Scientist: How does a nanobody grip a surface where greasy and aromatic side chains lie among acids that are costly to strip of water? Our target is the ribosomal silencing factor RsfS from Chloroflexota.

The target sequence is: MQNSTTFARHLVELVADKQAEDIVLLELAKVSVLADYFIMATANSERQIKAITDYAQAESAKDDRKALHVEGDTNSGWVLLDYGDVVLHVMSPTQRAYYRLEDLWRQAPMLLKIQ

The starting nanobody is: QVQLVESGGGPVEAGGSLRLSCAASGRTIGLYVFAWFRQAPGKEREFLSVLAGSSGRTSIADSVKGRFTMSRDPAKITVYLQMNGLKPEDTAVYYCAAVLLIIALNSVEPSSYDDWGQGTQVTVSS

Backbone model:
């Protein structure tokens, strides 16, 4: 099983491969005990949210990384993949703007940002 | 939103053990962070422990580290607080609380939690 940092960066690559936008990787380990990394990504349609999350799950499973929990649905504009150490959020632009997660988590180091 | 019901409290002799349960209903516990707090008479609510519902990752307050353990049973939508080596100063009402993981900024502050149970009394006699 990949360590948490390597896996988090791999997930960023996977969502980028599926054309996710505004991808941010946050290092939570220094500010929270609940996860080591958050990844936030924006997808512009319900179809794209599904494509990104299905692909991420399929590819991560090849590395023996199965999501512990999948929550939300594409119709809501937000799907969460929780791997325990790494949590991936794939959101519509509306949901991304509503929560303003970068502002909310501003004390966590931002390790990557891909527009 | 999640509805929470605590149970397992009661009287216990010093040195004894209790296991508190917090049954969650509504959405699956995987979205939520759960915490245990307690409130002794005349005191503010004290943070004890926090757990991420999906992963089971947990942390415990220094004041009870080594004696209390938080855990969950994802099949039953239940979180637990195992309390060992109980002392009279552990006498309090114990509360379970929950908030969505994505907004769980400050897990030790009661104001960070949206959903609360009604509490269960633990009374430790000398």
């Amino acid at each position: 099983m990949q360590n948490s940092t390597t896996f988090a960066r791999h997930l960023v690559e996977l969502v980028a491969d599926k054309q996710a936008e505004d991808i941010v990787l946050l290092e939570l380990a220094k500010v929270s005990v609940l996860a080591d990394y958050f990844i936030m990504a924006t997808a512009n349609s319900e179809r794209q949210i599904k494509a990104i999350t299905d692909y991420a799950q399929a590819e991560s499973a090849k590395d023996d990384r199965k999501a512990l929990h999948v929550e939300g649905d594409t119709n809501s504009g937000w799907v969460l993949l929780d791997y325990g150490d790494v949590v991936l959020h794939v959101m519509s632009p509306t949901q991304r703007a509503y929560y303003r997660l970068e502002d909310l988590w501003r004390q966590a180091p931002m390790l990557l940002k891909i527009q | 939103q999640v509805q929470l019901v605590e149970s397992g409290g009661g009287p216990v002799e010093a040195g004894g053990s209790l296991r508190l349960s917090c049954a969650a209903s509504g959405r699956t516990i995987g979205l939520y962070v759960f915490a245990w707090f307690r409130q002794a008479p005349g005191k503010e609510r004290e943070f004890l422990s926090v757990l991420a519902g999906s992963s089971g990752r947990t942390s415990i307050a220094d004041s009870v580290k080594g004696r209390f353990t938080m855990s969950r049973d994802p099949a039953k939508i239940t979180v637990y607080l195992q309390m060992n080596g109980l002392k009279p100063e552990d006498t309090a009402v114990y509360y379970c609380a929950a908030v969505l993981l994505i907004i769980a900024l400050n897990s030790v502050e009661p104001s960070s939690y949206d959903d609360w149970g009604q509490g269960t009394q633990v009374t430790v006699s000398s």

Colleague: It has to cover the hydrocarbon while leaving the acids water or a polar partner. Every structure and binding effect here is calculated, with none measured. Numbering runs sequentially along each chain, without an antibody scheme, and changes always refer to the binder.

Scientist: What about p.Leu51Pro+p.Ser54Arg+p.Ala104Ser? In CDR2, Ser54 hydrogen-bonds to target Asp82 and touches His69. Leu51 grazes target Leu34, and CDR3's Ala104 grazes Leu34 and Trp105.

Colleague: It is predicted to impair binding, and no reliable pose emerges. Arginine may be too long there, or proline may distort the backbone.

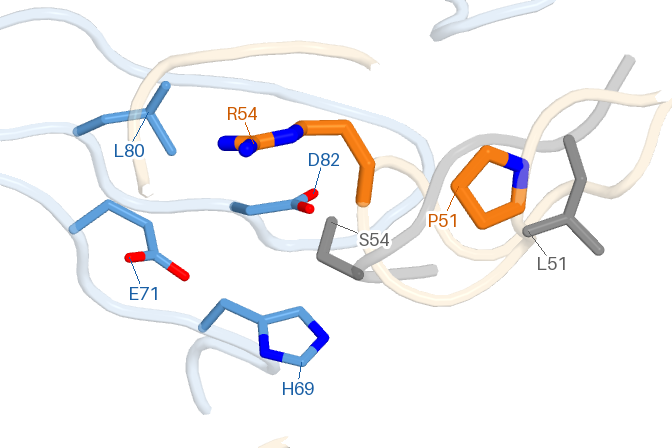
Binder p.Ser54Arg and p.Leu51Pro near target His69, Glu71 and Asp82, with old side chains gray, new ones orange and target residues blue. These views use one predicted model apiece and draw its polar contacts as dashes; only those that persist from model to model count as bonds in the text.

Scientist: And p.Arg57Gly+p.Ala104Pro? Arg57, in CDR2, lies against target Leu34 and Ala35 and forms a salt bridge with Asp36.

Colleague: The calculation strongly disfavors it and cannot place the binder confidently. Glycine gives up the charge pair, though proline could also strain CDR3.

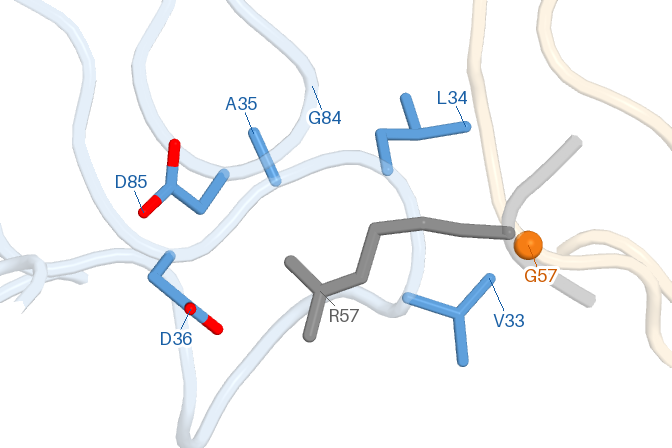
Binder p.Arg57Gly beside target Leu34, Ala35 and Asp36.

Scientist: How does p.Thr28Leu+p.Arg57Gln fare? CDR1's Thr28 hydrogen-bonds to target Glu71, and Arg57 pairs with Asp36.

Colleague: It is expected to reduce affinity sharply, leaving the pose uncertain. Leucine lacks the hydroxyl and glutamine the charge, so two acids may lose their partners.

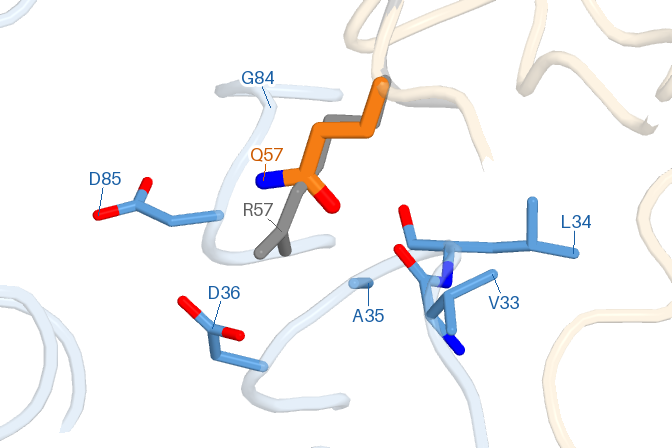
Binder p.Arg57Gln, overlaid on the parent's pose, near target Ala35 and Asp36.

Scientist: Take p.Leu31Phe+p.Ile102Thr+p.Ala104Leu. CDR1's Leu31 rests on target Glu71. CDR3's Ile102 meets target Trp78, His89 and Leu101, with a backbone hydrogen bond to Trp105, while Ala104 makes only glancing contact.

Colleague: This mutant is predicted to be deleterious. Without a dependable pose, contacts cannot say which change is responsible.

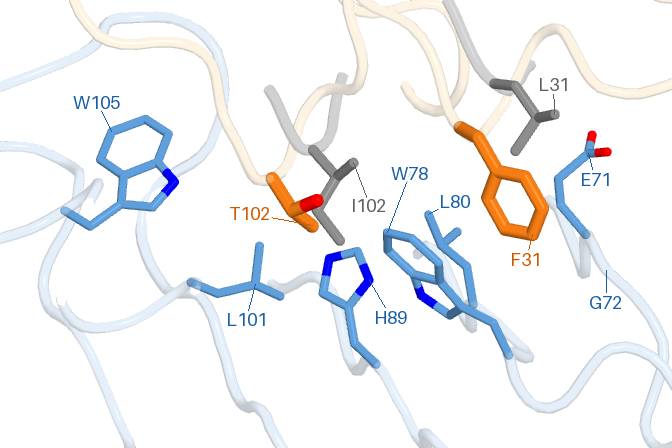
Binder p.Ile102Thr and p.Leu31Phe among target Glu71, Trp78, His89 and Trp105.

Scientist: What of p.Leu31Gln+p.Ile102Tyr, at those same contacts with target Glu71 and Trp78?

Colleague: It is predicted to destabilize the complex, and its placement is unresolved. Tyrosine may be too bulky for that recess, although glutamine could contribute.

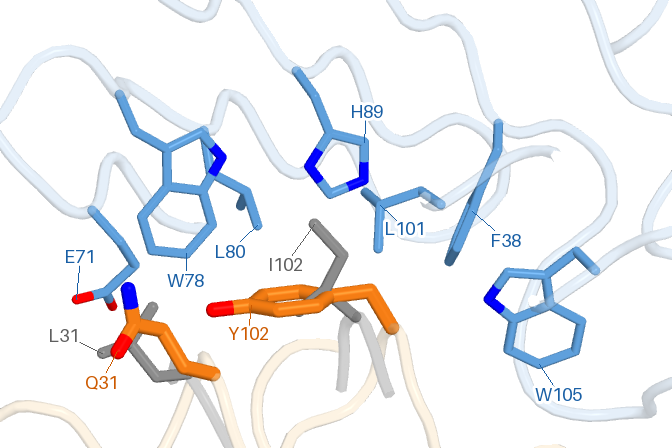
Binder p.Ile102Tyr and p.Leu31Gln near target Glu71, Trp78 and His89.

Scientist: And p.Ser54Thr+p.Arg57Gln, replacing the partners of target Asp82 and Asp36?

Colleague: The calculation disfavors it, again without a trustworthy pose. Threonine keeps a hydroxyl, so I suspect the missing charge. The starting nanobody remains the parent sequence.

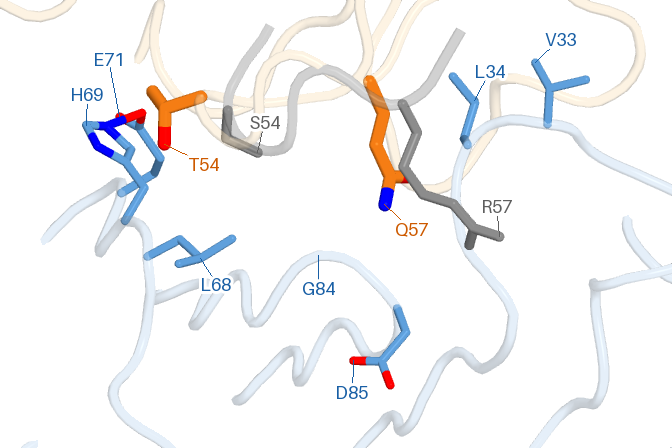
Binder p.Arg57Gln and p.Ser54Thr near target Leu34, His69 and Gly84.

Scientist: Consider p.Leu31Phe+p.Leu105Ala. Leu31 touches target Glu71, and CDR3's Leu105 lies on the helical target residues Leu104 and Trp105.

Colleague: This pair is predicted to improve binding and becomes the parent sequence. Phe31 reaches target Glu71, Gly72, Trp78 and Leu80, Ala105 keeps both helix contacts, and binder Leu100 gains target Tyr99. Broader packing or relieved crowding could each explain it.

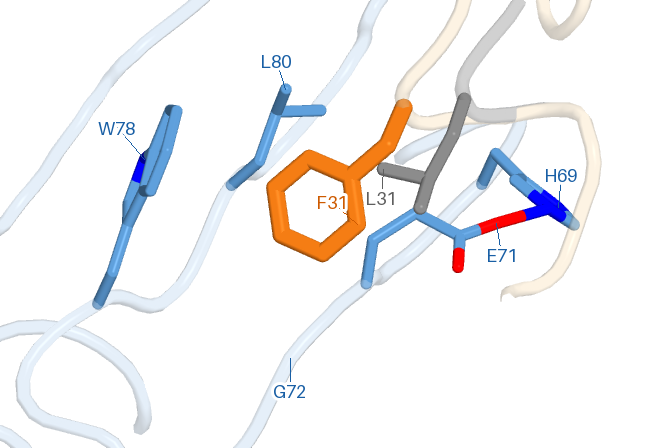
Binder p.Leu31Phe against target Glu71, Gly72, Trp78 and Leu80.

Scientist: What happens with p.Leu100Asn+p.Ala105Gly? Leu100 sits against target Trp78 and Tyr99, and Ala105 against Leu104 and Trp105.

Colleague: It is predicted to be highly deleterious. Asn100 finds no stable contact, and Gly105 only skims the helix. Binder Ala52 gains target Leu34, but binder Leu101 loses target Val87, and Ile102 loses its backbone bond to target Trp105. Removing hydrocarbon and adding flexibility probably unseats CDR3.

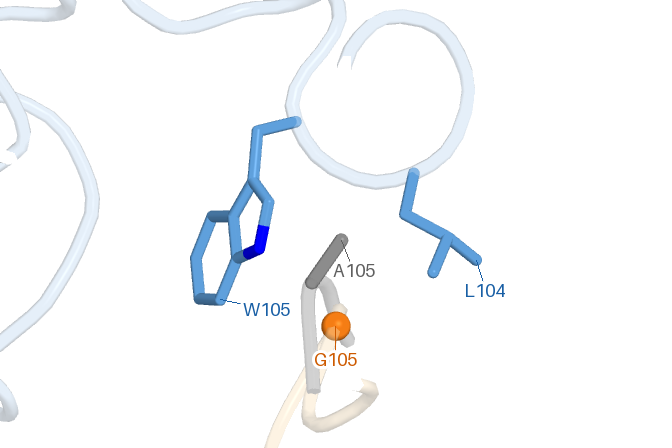
Binder p.Ala105Gly beside target Leu104 and Trp105.

Scientist: And p.Gly30Arg+p.Val33Ile in CDR1? Gly30 brushes target His69, Glu71 and Leu80, while binder Val33 contacts target Leu34.

Colleague: It is predicted to destabilize the complex substantially. Yet Arg30 hydrogen-bonds to target His69 and forms a salt bridge with Glu71, and Ile33 still meets Leu34. Binder Leu101 loses target Val87, but the contacts hardly explain so large a drop.

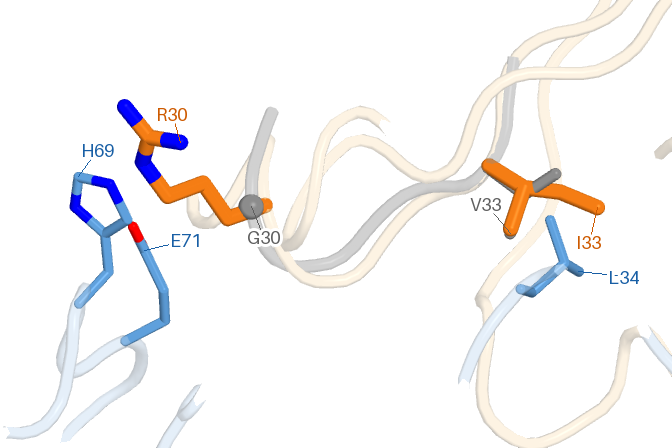
Binder p.Gly30Arg and p.Val33Ile with target Leu34, His69 and Glu71.

Scientist: How about p.Gly30Asn+p.Ile102Leu? Gly30 has those light contacts, and Ile102 now touches target Trp78, His89, Met91 and Leu101.

Colleague: It is predicted to be neutral, so the parent sequence stands. Asn30 hydrogen-bonds to target Glu71, while Leu102 trades Met91 for Tyr99 and keeps the backbone bond. The new polar contact may merely repay the cost of displacing water.

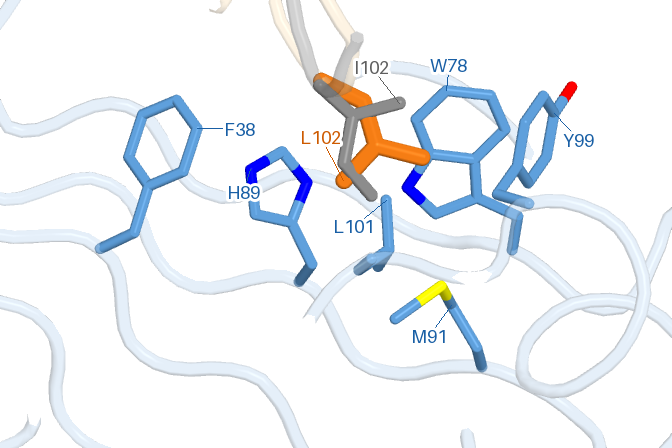
Binder p.Ile102Leu among target Trp78, His89, Met91, Tyr99 and Leu101.

Scientist: Then p.Phe31Pro+p.Ile103Leu? Phe31 spans target Glu71, Gly72, Trp78 and Leu80, and CDR3's Ile103 contacts Tyr99 and Leu104.

Colleague: The calculation favors it, and both changes carry forward. Pro31 covers just target His69 and Glu71, Leu103 keeps the same partners, and binder Leu100 loses target Tyr99. Extra contact cannot be the reason; perhaps proline steadies CDR1 or leucine fits more comfortably.

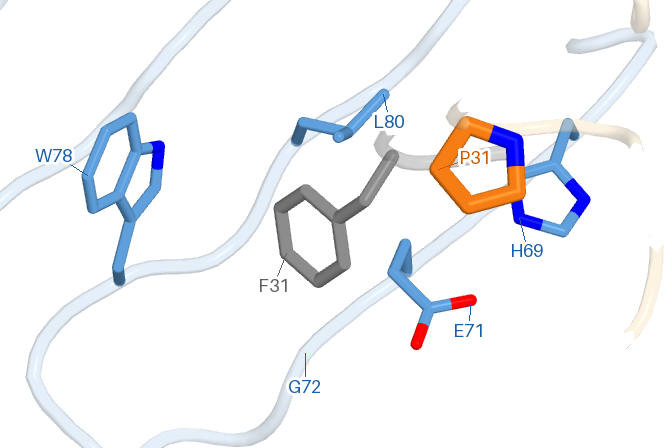
Binder p.Phe31Pro near target His69, Glu71, Trp78 and Leu80.

Scientist: What about p.Pro31Ala+p.Ser107Thr? Pro31 rests on target His69 and Glu71, and CDR3's Ser107 grazes Leu34.

Colleague: The predicted effect is neutral, and neither is kept. Ala31 retains only target Glu71, and Thr107 stays peripheral. That suggests proline's rigidity is not essential.

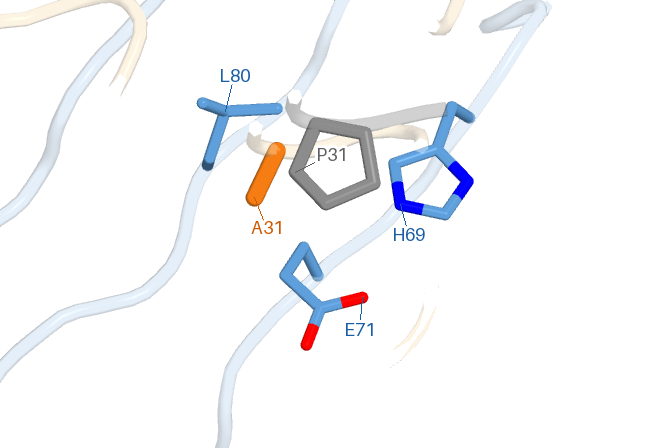
Binder p.Pro31Ala beside target His69, Glu71 and Leu80.

Scientist: And p.Ile102Thr alone, where isoleucine meets target Trp78, His89 and Leu101 and its backbone bonds to Trp105?

Colleague: It is expected to enhance affinity and joins the parent sequence. Thr102 preserves all those contacts, though binder Leu101 loses target Phe38 and binder Leu103 loses Tyr99. A smaller branched side chain with a hydroxyl may suit the polar histidine. The earlier triple mutant containing it presumably suffered from its other changes or its background.

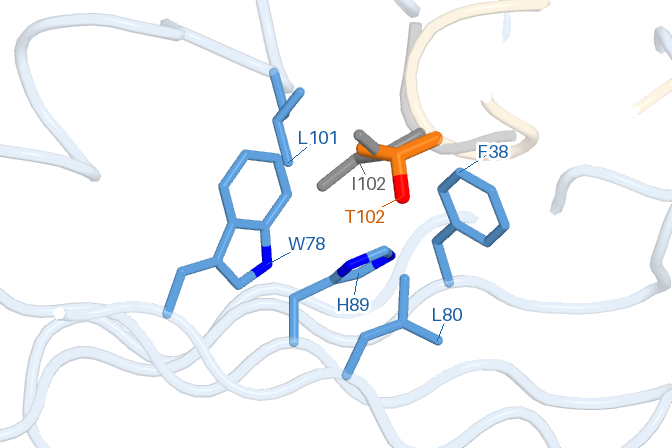
Binder p.Ile102Thr among target Trp78, His89 and Leu101.

Scientist: Consider p.Ala52Val+p.Ser59Trp+p.Leu103Phe. In CDR2, Ala52 now only skims target Leu34 and Ser59 touches target Val33. Leu103 contacts target Leu104.

Colleague: Together they are predicted to stabilize the complex, giving a new parent sequence. Val52 settles onto target Leu34, Trp59 lies on Val33, and Phe103 reaches Trp78, Tyr99, Leu101 and Leu104. Binder Ser55 and Arg57 lose target Gly84 and Asp85, respectively. Fuller hydrophobic burial probably outweighs that, though no change is isolated.

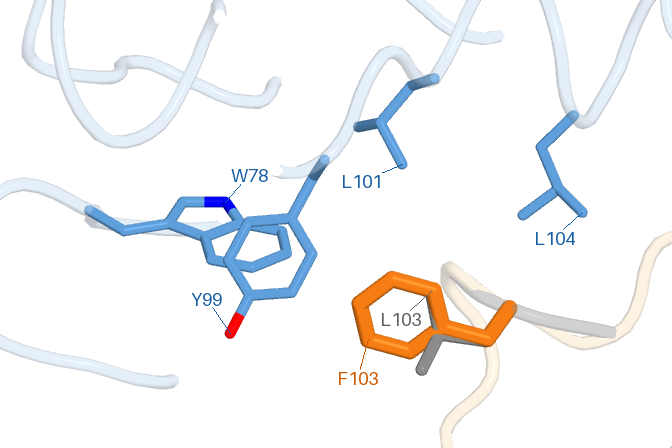
Binder p.Leu103Phe with target Trp78, Tyr99, Leu101 and Leu104.

Scientist: What of p.Pro31Trp+p.Arg57Pro+p.Phe103Leu? Pro31 touches target His69 and Glu71, and Phe103 occupies that hydrophobic patch. Arg57 contacts target Ala35, pairs with Asp36 and hydrogen-bonds to Val33's backbone.

Colleague: It is predicted to impair binding severely, with no credible pose. Earlier parents accommodate Leu103 and a ring at 31, so Pro57 is my main suspect, though tryptophan's bulk may matter.

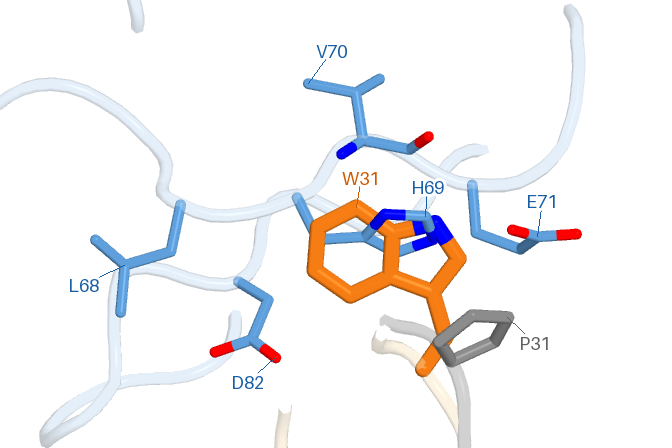
Binder p.Pro31Trp, overlaid on the parent's pose, near target His69, Glu71 and Asp82.

Scientist: And p.Arg57Tyr+p.Phe103Gly, at the target's Asp36 and its Trp78 patch?

Colleague: It is strongly disfavored by the calculation, and the pose is unsettled. Tyrosine cannot supply the charge, and glycine would leave the patch uncovered.

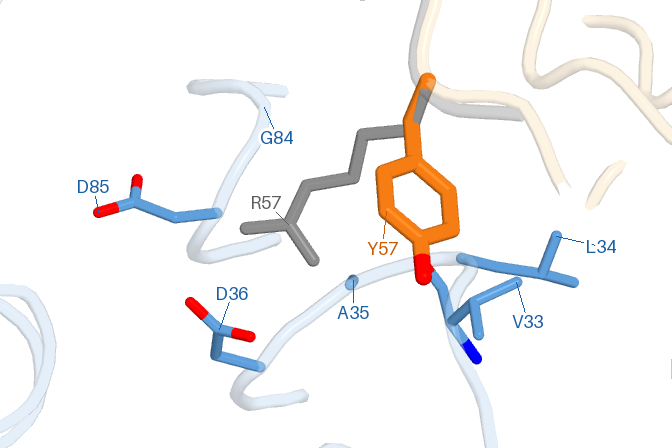
Binder p.Arg57Tyr, overlaid on the parent's pose, near target Val33, Ala35 and Asp36.

Scientist: Which design comes out best overall?

Colleague: The one carrying p.Leu31Pro+p.Ala52Val+p.Ser59Trp+p.Ile102Thr+p.Ile103Phe+p.Leu105Ala. It is predicted to bind far better than the start, with a confidently modelled interface in which Thr102 also hydrogen-bonds to target His89.

Its sequence is: QVQLVESGGGPVEAGGSLRLSCAASGRTIGPYVFAWFRQAPGKEREFLSVLVGSSGRTWIADSVKGRFTMSRDPAKITVYLQMNGLKPEDTAVYYCAAVLLTFAANSVEPSSYDDWGQGTQVTVSS

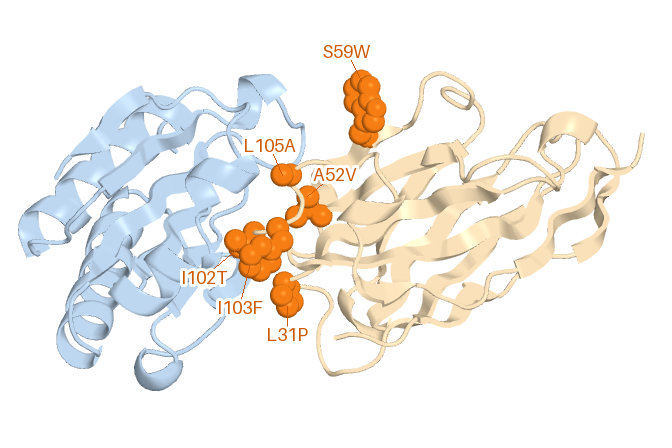
The whole final complex, target pale blue and binder pale orange, with side chains differing from the start as orange spheres.

Scientist: So what does this target want from a binder?

Colleague: The predictions favor hydrophobic cover for target Val33 and Leu34, supplied by binder Val33, Val50, Val52, Trp59 and Leu101. In CDR3 they favor compact Thr102 beside target His89 with its backbone bond to Trp105, aromatic Phe103 against Trp78 and Tyr99, and small Ala105 on the helix. Proline or alanine suffices at binder position 31.

For the target's acids, they favor Ser54 at Asp82 and Arg57 at Asp36. Every mutant replacing that arginine is predicted to bind worse, although each carries other changes. With the same caveat, the predictions argue against glycine at binder 103 or 105, asparagine at 100, tyrosine at 102, and assuming that a new salt bridge will pay for itself.